# Designing a nanobody against a helix-hairpin-helix protein

The target is a helix-hairpin-helix domain-containing protein from Actinomycetes.

Target sequence: MQVRALVSHHLDRGDRFDGVKIGRPATGALIDAGYLSISDLPSDLHDLASLHGVGPAALERLADARG

Starting nanobody, numbered sequentially along the chain: DVQLVESGGGLVQAGGSLGLSCAASGTIFNILRAGWYRQAPGKQREMVATSLSGGTTFYADSAKGRFTISRDNAKNTVYLQMNSLKPEDTAVYYCNYVSRDSRGYLLLYWGQGTQVTVSS

Predicted starting complex, target first:
């Protein structure tokens, strides 16, 4: 099986991650941790609380966007 | 071109242990995230363990206390030590890496998978 590389879109380090407004610190933290999109995040978003810059408001907004 | 090569899978009795490894055949720079996933027949692929470049690790509830992810960054290799194996752990196990290239793009690599079968 050959390795498949995915090239993500322009990763904007602004206040939105995959279109969800979570603020610049949270956005940068997710990108620097290697997450490409909301669907790429752990099923338990609480895991992300350990990342510097990812606070409760960002987690709530990510959870709302995932439904 | 980079290929991820998994090894360590096989048949083991319940209660036993297996160590999986995943090595890149080429050079990958700037690995941000490495992980292990598994997929049993008829089920969706699920995360088992994740290791971030800063040392943070995450585990699925089903793996906590039994599985340990580790990395050797010098060798671009990620490991999964699996102890106290149960028949429910039977699945194809996949590793993945996420790196960042010189343009700042994230690249996601998947291995071919290795079968783990746990007999009762």
């Amino acid at each position: 099986m050959q390795v498949r590389a995915l090239v993500s879109h322009h990763l904007d380090r602004g206040d939105r991650f995959d279109g969800v407004k979570i603020g610049r610190p949270a956005t940068g933290a997710l990108i620097d941790a290697g997450y490409l999109s909301i669907s790429d995040l752990p099923s338990d978003l609480h895991d992300l609380a350990s990342l510097h810059g990812v606070g409760p408001a960002a987690l709530e907004r990510l959870a709302d966007a995932r439904g | 071109d980079v290929q991820l090569v998994e090894s360590g899978g096989g048949l083991v009795q319940a209660g036993g242990s297996l160590g999986l490894s995943c090595a890149a055949s080429g050079t990958i720079f700037n690995i941000l995230r490495a992980g292990w996933y598994r997929q049993a027949p008829g089920k969706q692929r699920e995360m088992v363990a994740t290791s971030l470049s800063g040392g943070t690790t995450f585990y699925a509830d089903s793996a906590k206390g039994r599985f340990t992810i580790s990395r050797d960054n010098a060798k671009n290799t990620v490991y999964l030590q699996m102890n106290s194996l149960k028949p429910e752990d039977t699945a194809v196990y996949y590793c993945n890496y996420v790196s960042r290239d010189s343009r700042g793009y994230l690249l996601l690599y998947w291995g071919q998978g290795t079968q783990v079968t746990v007999s009762s």

All structures and binding outcomes here are computed predictions, not measurements.

## CDR1 and the target's Gly34

What happens if the binder's leucine 32, which rests against the target's Gly34, changes to valine? The candidate ranks far lower than the starting design, which serves as the reference. Valine only grazes the target's Asp32, Ala33 and Gly34, and CDR3 loses its hold on the target's Ala5 and Leu36 and a backbone hydrogen bond to Leu6. Valine is probably too short to cover the surface that a glycine leaves exposed.

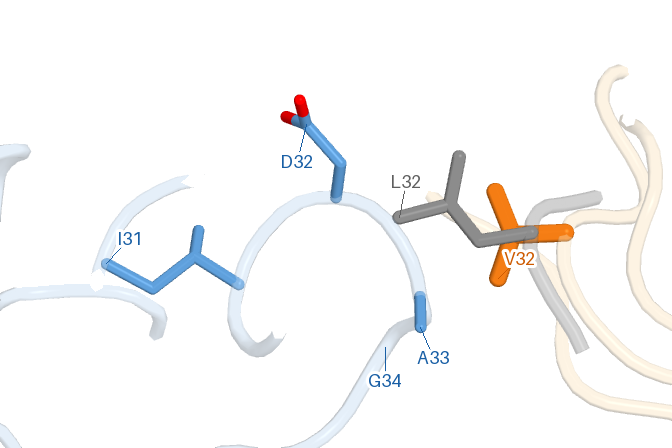
Leucine 32 to valine near the target's Ile31 to Gly34, with the old side chain gray, the new one orange and target residues blue. Throughout, dashed lines are the polar contacts of just the one model drawn; the text follows the consensus of the predictions, so the two can differ.

Can leucine 32 to glutamine preserve that contact with the target's Gly34? The calculation strongly disfavors it. Glutamine merely brushes the same patch, and CDR3 again loses its Ala5 contact and Leu6 hydrogen bond. Since glutamine is long enough, the site seems to need leucine's shape and nonpolar character as well as its reach.

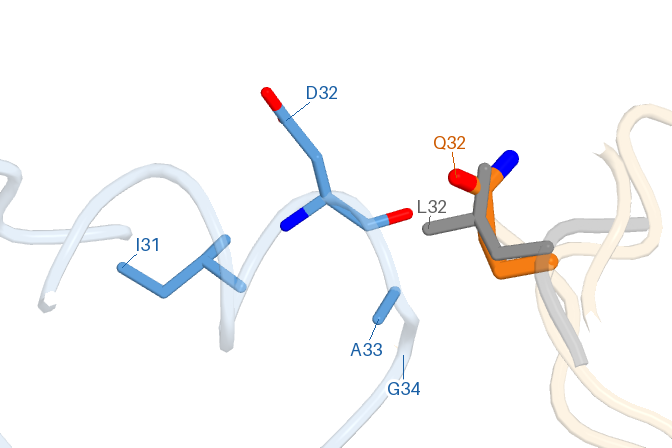
Leucine 32 to glutamine beside the target's Asp32, Ala33 and Gly34.

## CDR3 and its partners along the target's N-terminal loop

What does tyrosine 109 to glycine do, given that this binder ring lies against the target's Ala5? It is predicted to be very damaging, and the nanobody can no longer be placed with confidence. Losing the ring and loosening the backbone could both contribute.

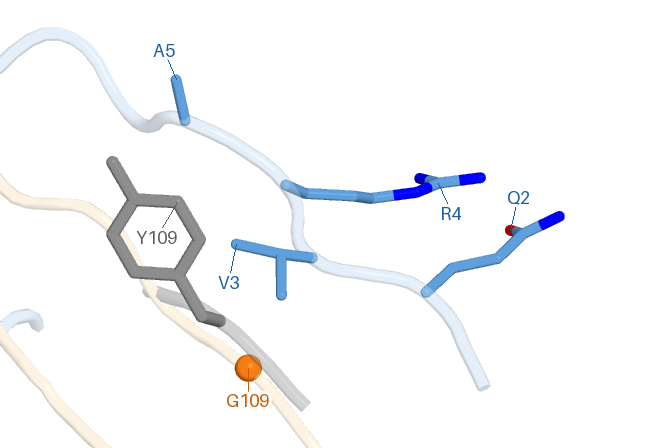
Tyrosine 109 to glycine, with the target's Gln2 to Ala5.

How does the binder fare with leucine 32 to tyrosine, leucine 106 to methionine and leucine 107 to proline? On the target, Leu32 meets Gly34, Leu106 covers Leu11, Gly34 and Leu36, and Leu107 just skims Val7. The candidate ranks much worse and has no reliable placement. Proline may distort the loop, but the three effects cannot be separated.

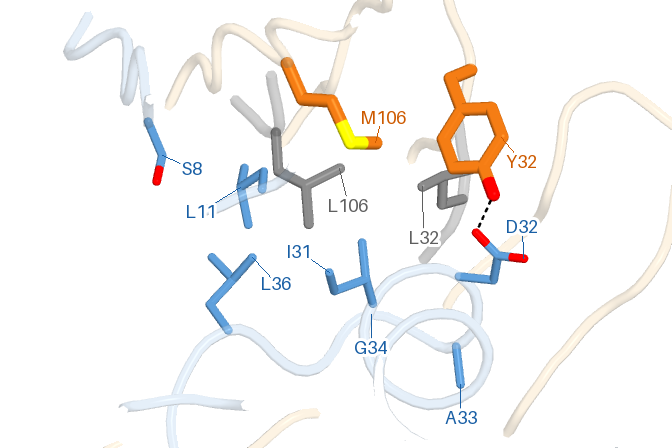
Leucine 106 to methionine and leucine 32 to tyrosine, among target residues including Leu11, Gly34 and Leu36.

What about leucine 32 to threonine, serine 53 to lysine and leucine 108 to aspartate? Besides the Gly34 contact, this involves the binder's Ser53, which has no steady partner, and Leu108, whose backbone hydrogen-bonds to that of the target's Leu6. The trio is heavily disfavored, leaving the binding mode uncertain. Threonine is short and branched like valine, so position 32 is a suspect, though an unproven one.

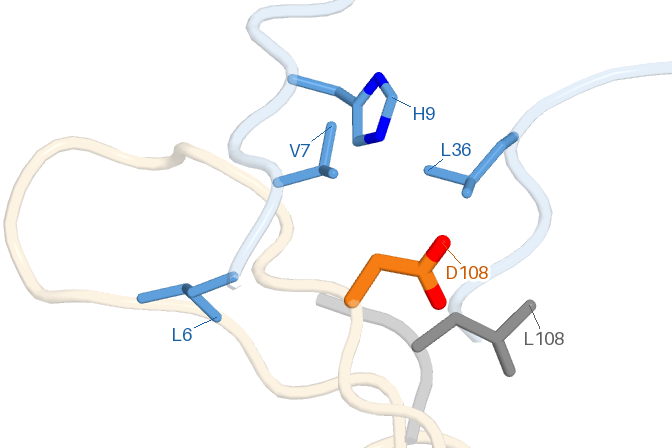
Leucine 108 to aspartate near the target's Leu6, Val7, His9 and Leu36.

Is there room for leucine 32 to tyrosine, tyrosine 105 to tryptophan and leucine 108 to tyrosine? The original residues meet the target's Gly34, Ser8 and Leu6, respectively. This candidate ranks far below the reference, with no dependable model of the complex. All three side chains grow, so crowding is plausible.

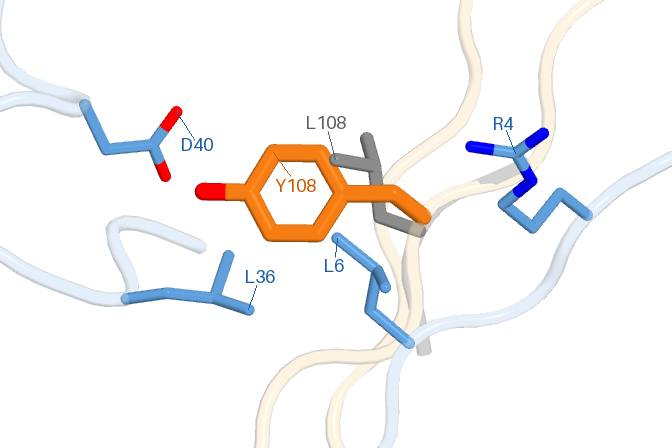
Leucine 108 to tyrosine, overlaid on the earlier design's pose, with the target's Arg4, Leu6, Leu36 and Asp40.

What follows from arginine 100 to glycine, leucine 108 to tyrosine and tyrosine 109 to asparagine? The binder's Arg100 forms a salt bridge with the target's Asp32 while sitting near the like-charged Arg13, and the other two hold Leu6 and Ala5. The ranking falls steeply, and the position of the nanobody is unresolved. Removing a charge pair and the ring at 109 together may cost too much.

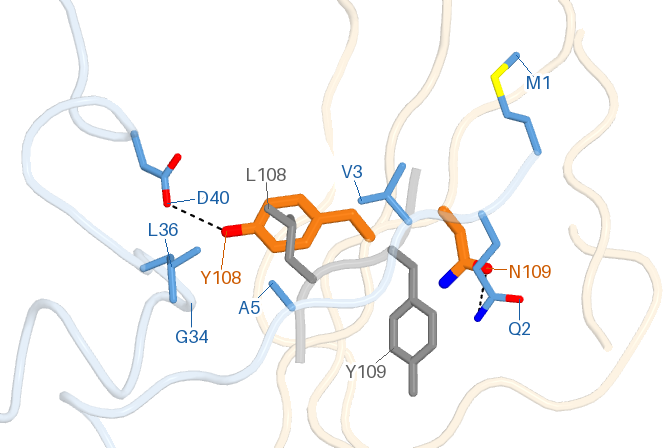
Leucine 108 to tyrosine and tyrosine 109 to asparagine, with target residues including Val3, Ala5 and Leu36.

How does leucine 106 to valine affect the patch formed by the target's Leu11, Gly34 and Leu36? The candidate ranks lower. Valine keeps only Leu36, suggesting that it is too short to span this patch. The binder's Arg33 gains a hydrogen bond to the backbone of the target's Ala33, but the salt bridges to the target's Asp32 and Asp40 both disappear.

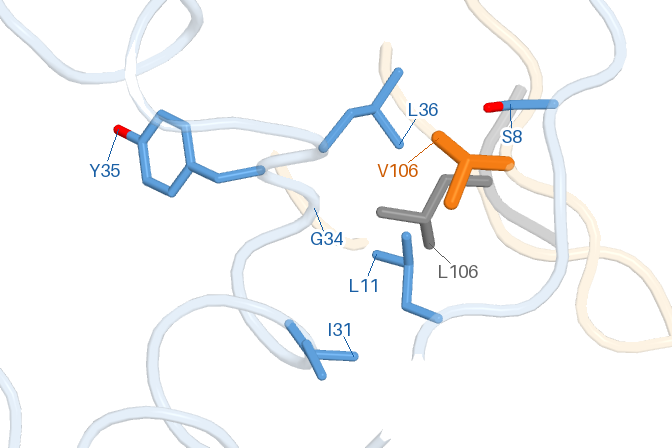
Leucine 106 to valine, with target residues including Leu11, Gly34 and Leu36.

What comes of tyrosine 105 to glycine, leucine 108 to phenylalanine and tyrosine 109 to proline, at the binder's contacts with the target's Ser8, Leu6 and Ala5? The combination is predicted to be severely damaging, and no trustworthy arrangement emerges. Two tyrosine rings vanish while glycine and proline alter backbone flexibility, so several causes are possible.

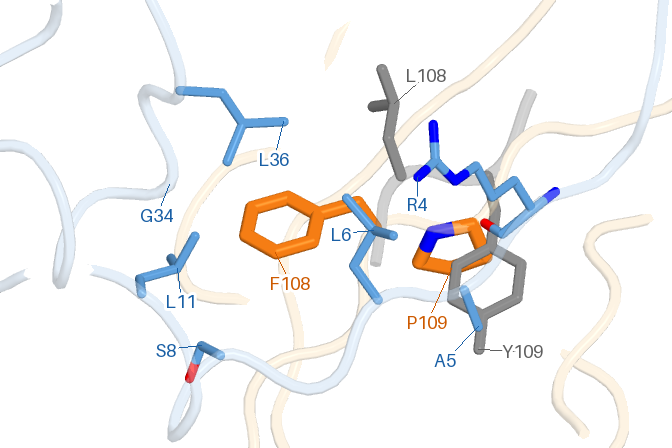
Leucine 108 to phenylalanine and tyrosine 109 to proline, near target residues including Ala5, Leu6 and Leu36.

How do arginine 33 to lysine, leucine 108 to methionine and tyrosine 109 to valine compare? The binder's Arg33 hydrogen-bonds to the target's Gly34 backbone, leans on Tyr35 and pairs with Asp40, while the others hold Leu6 and Ala5. The candidate ranks far worse and cannot be positioned reliably. Lysine keeps the charge without arginine's flat hydrogen-bonding group, but the missing Tyr109 could equally be responsible.

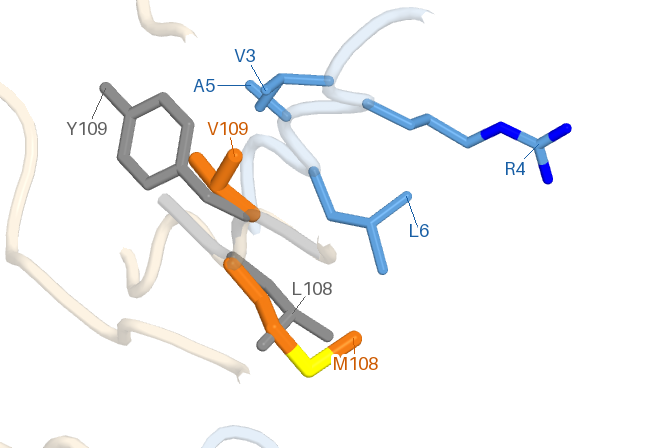
Leucine 108 to methionine and tyrosine 109 to valine, overlaid on the earlier design's pose, with the target's Val3 to Leu6.

Does tyrosine 109 to arginine, on its own, maintain the contact with the target's Ala5? The calculation strongly disfavors this swap and leaves the complex ill defined. Together with the glycine result, this suggests that the position needs an uncharged ring and that length is no substitute.

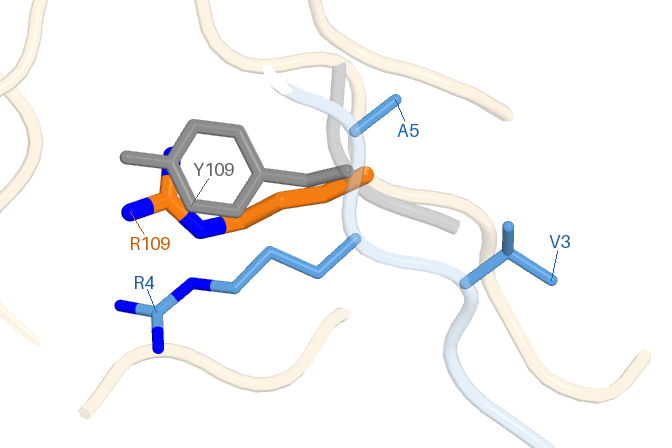
Tyrosine 109 to arginine beside the target's Val3, Arg4 and Ala5.

What is the effect of threonine 56 to isoleucine, leucine 107 to phenylalanine and leucine 108 to serine? The first two residues hardly reach the target's Ser50 and Val7, and the third makes the backbone bond to Leu6. This candidate ranks higher and becomes the reference, with all three swaps carried forward.

Ile56, in CDR2, now rests on the target's Ser50, Phe107 lies against Ala5 and Ser8, and Ser108 keeps the Leu6 bond, which does not use the side chain. The binder's Arg103 adds a hydrogen bond to the target's His10 involving the backbone, while Tyr105 leaves Ser8 and Leu106 leaves Leu11. The added packing may explain the gain, but no single swap can be credited.

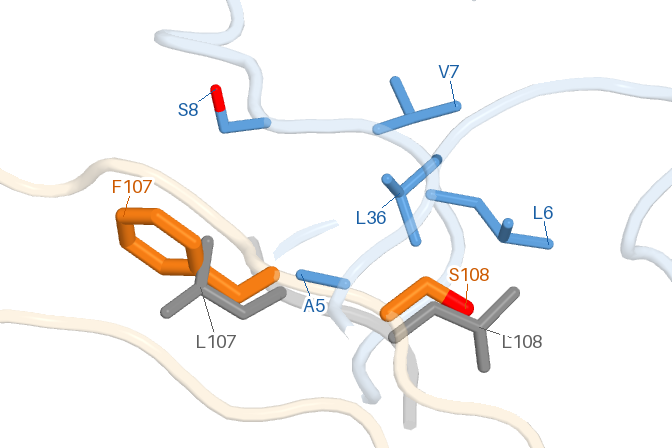
Leucine 108 to serine and leucine 107 to phenylalanine, with the target's Ala5 to Ser8 and Leu36.

## The middle of CDR3, from the target's Ser8 to Arg13

What if the binder's glycine 104, in faint contact with the target's His9 and His10, changes to threonine? The candidate ranks below the new reference. Thr104 makes a backbone hydrogen bond with the target's Leu11, which Leu106 also touches again, while Arg103 loses its His10 bond. These contacts do not clearly explain the decline, though the loop may prefer glycine's flexibility.

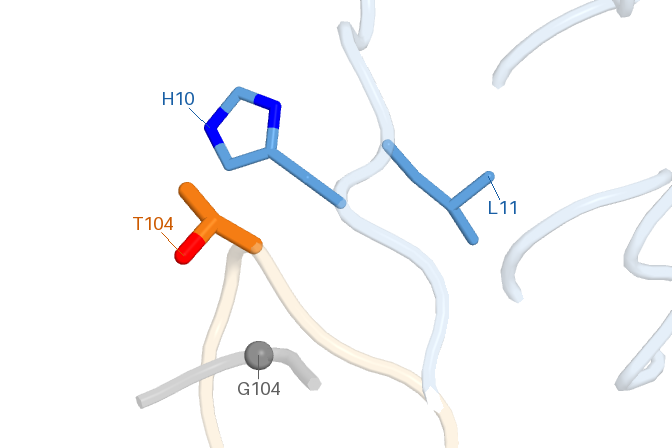
Glycine 104 to threonine beside the target's His10 and Leu11.

How does the binder respond to alanine 34 to methionine, arginine 100 to glutamate and serine 108 to aspartate? Its Ala34 has no steady contact, Arg100 pairs with the target's Asp32 near Arg13, and Ser108 bonds to Leu6. The set is disfavored. Met34 finds no partner either, and Asp108 trades the Leu6 bond for contact with the target's Leu36. Glu100 pairs with Arg13 but now sits near the like-charged Asp32, so reversing the charge appears just to move the repulsion. No swap can be blamed alone.

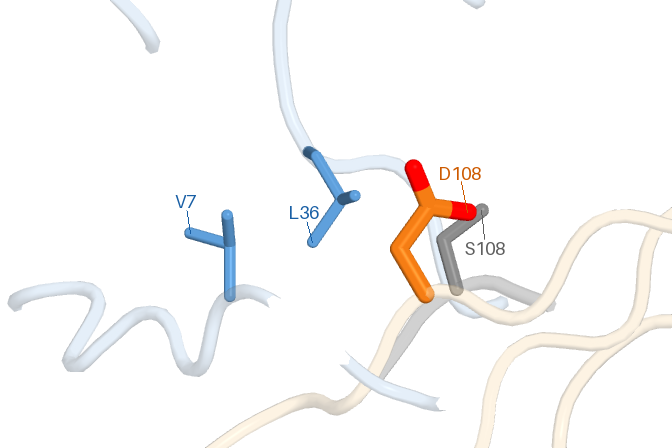
Serine 108 to aspartate near the target's Val7 and Leu36.

What does phenylalanine 107 to threonine do where the binder's ring meets the target's Ala5 and Ser8? It is predicted to be advantageous, and this candidate becomes the reference. Thr107 touches the target's Leu6 and hydrogen-bonds to Ser8. The binder's Tyr105 regains Ser8 and Leu106 reaches Ile31, although Arg103 loses its His10 bond. A small hydroxyl-bearing side chain probably suits the polar serine and lets neighboring residues settle closer.

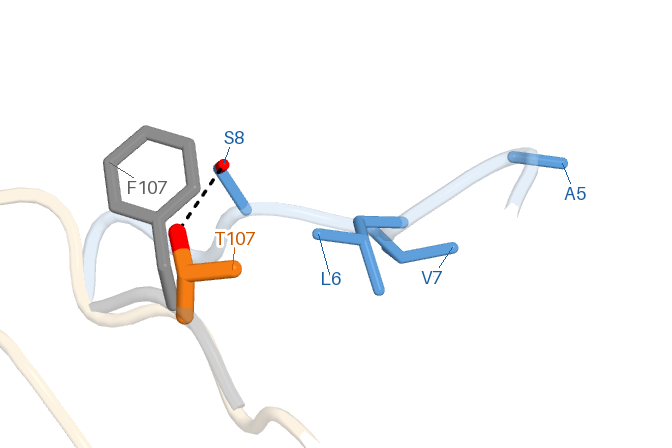
Phenylalanine 107 to threonine alongside the target's Ala5 to Ser8.

Where does tyrosine 105 to histidine lead, now that the tyrosine spans the target's Ser8, His9 and His10? It ranks worse. Histidine keeps both target histidines but misses Ser8, and a new backbone bond between the binder's Ser108 and the target's Val7 does not compensate. The smaller ring likely covers too little of the loop.

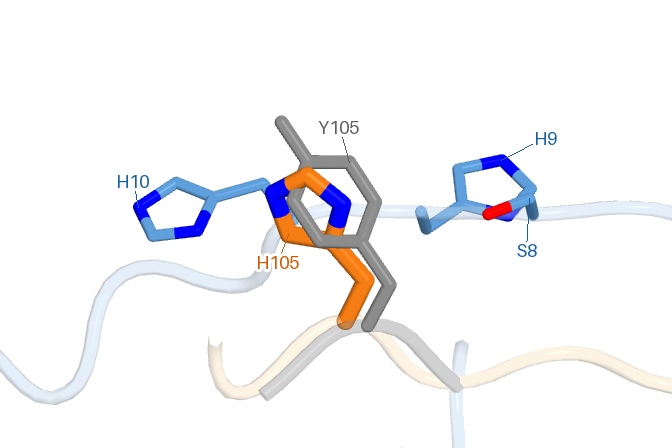
Tyrosine 105 to histidine, with the target's Ser8, His9 and His10.

## The Gly34 patch and the His9 loop

In this reference, what does leucine 32 to glutamate do at the target's Gly34? The candidate ranks far lower. Glutamate makes no lasting contact and the nanobody shifts. Its Arg33 leaves the target's Gly34 and Tyr35, which the binder's Tyr37 and Met47 take up, and its Leu52 leaves the target's Ala33. The target's nearby Asp32 may repel the new charge, adding to the loss of leucine's nonpolar fit.

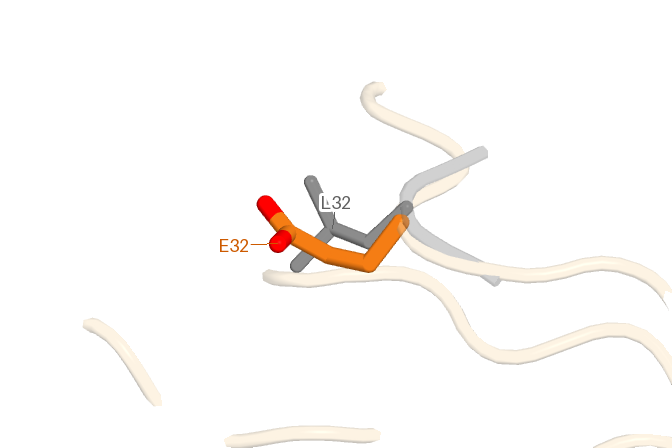
Leucine 32 to glutamate, with the old binder overlaid on the new pose and no target residue near enough to draw.

How does tyrosine 105 to leucine fare against the target's Ser8, His9 and His10? It is strongly disfavored. Like histidine, leucine keeps His9 and His10 and loses Ser8, so contacts alone do not explain its larger penalty. A flat ring with a polar group may suit this polar stretch better than an aliphatic chain.

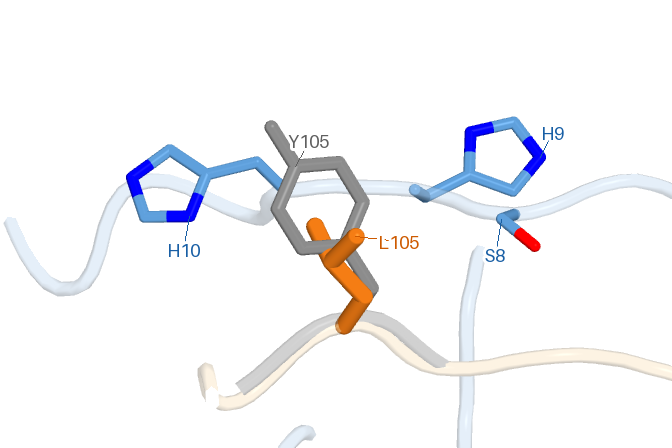
Tyrosine 105 to leucine, with the target's Ser8, His9 and His10.

What happens with leucine 106 to glutamate, where leucine covers the target's Ile31, Gly34 and Leu36 and shares a backbone hydrogen bond with His9? The calculation ranks it much worse. The nanobody adopts a different pose, with Glu106 paired to the target's Arg13 and close to the like-charged Asp32. A charge is probably ill suited to the nonpolar patch, and the new salt bridge does not make up for leaving it.

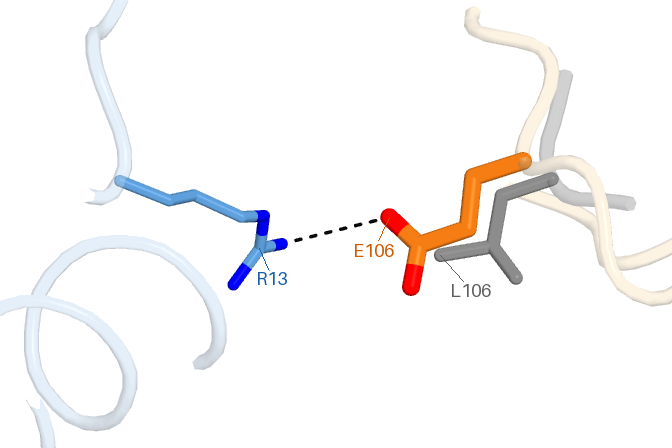
Leucine 106 to glutamate near the target's Arg13, with the old binder overlaid on the new pose.

## The whole interface

The best design carries threonine 56 to isoleucine, leucine 107 to threonine and leucine 108 to serine. It ranks far better than the start, and its predicted interface is moderately confident.

Final sequence: DVQLVESGGGLVQAGGSLGLSCAASGTIFNILRAGWYRQAPGKQREMVATSLSGGITFYADSAKGRFTISRDNAKNTVYLQMNSLKPEDTAVYYCNYVSRDSRGYLTSYWGQGTQVTVSS

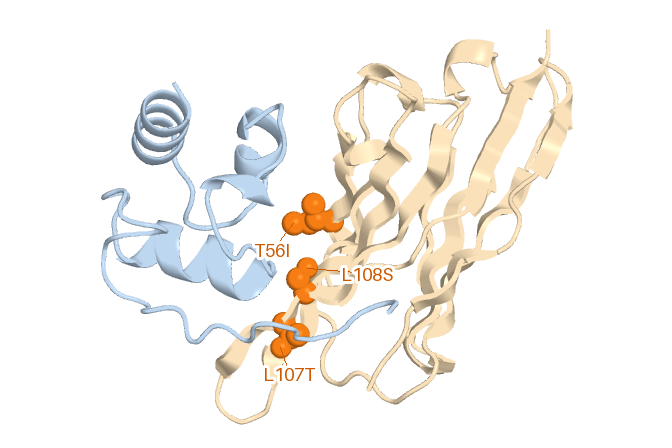
The final complex, with the target pale blue, the binder pale orange and side chains that differ from the start as orange spheres.

The predictions favor a binder that covers two neighboring surfaces. Around the target's Gly34, they favor leucine at binder positions 32 and 106, with Val98 helping to cover Gly34 and Leu36. The binder's Arg33 bonds to the Gly34 backbone, Arg100 pairs with the target's Asp32, and Leu52 and Phe58 meet the target's Ala33 and Asp47, though none of these four is tested alone.

Along the target's Leu6 to His10, the predictions favor tyrosine at binder positions 105 and 109, and a small hydrogen-bonding threonine at 107. Ile56 and Ser108 belong to the best design, but their separate value is unknown.

The calculation disfavors shorter or charged side chains at 32 and 106, glutamine at 32, threonine in place of Gly104, and the tested replacements for either tyrosine. In these models, a new salt bridge or hydrogen bond does not repay the loss of well-fitted packing.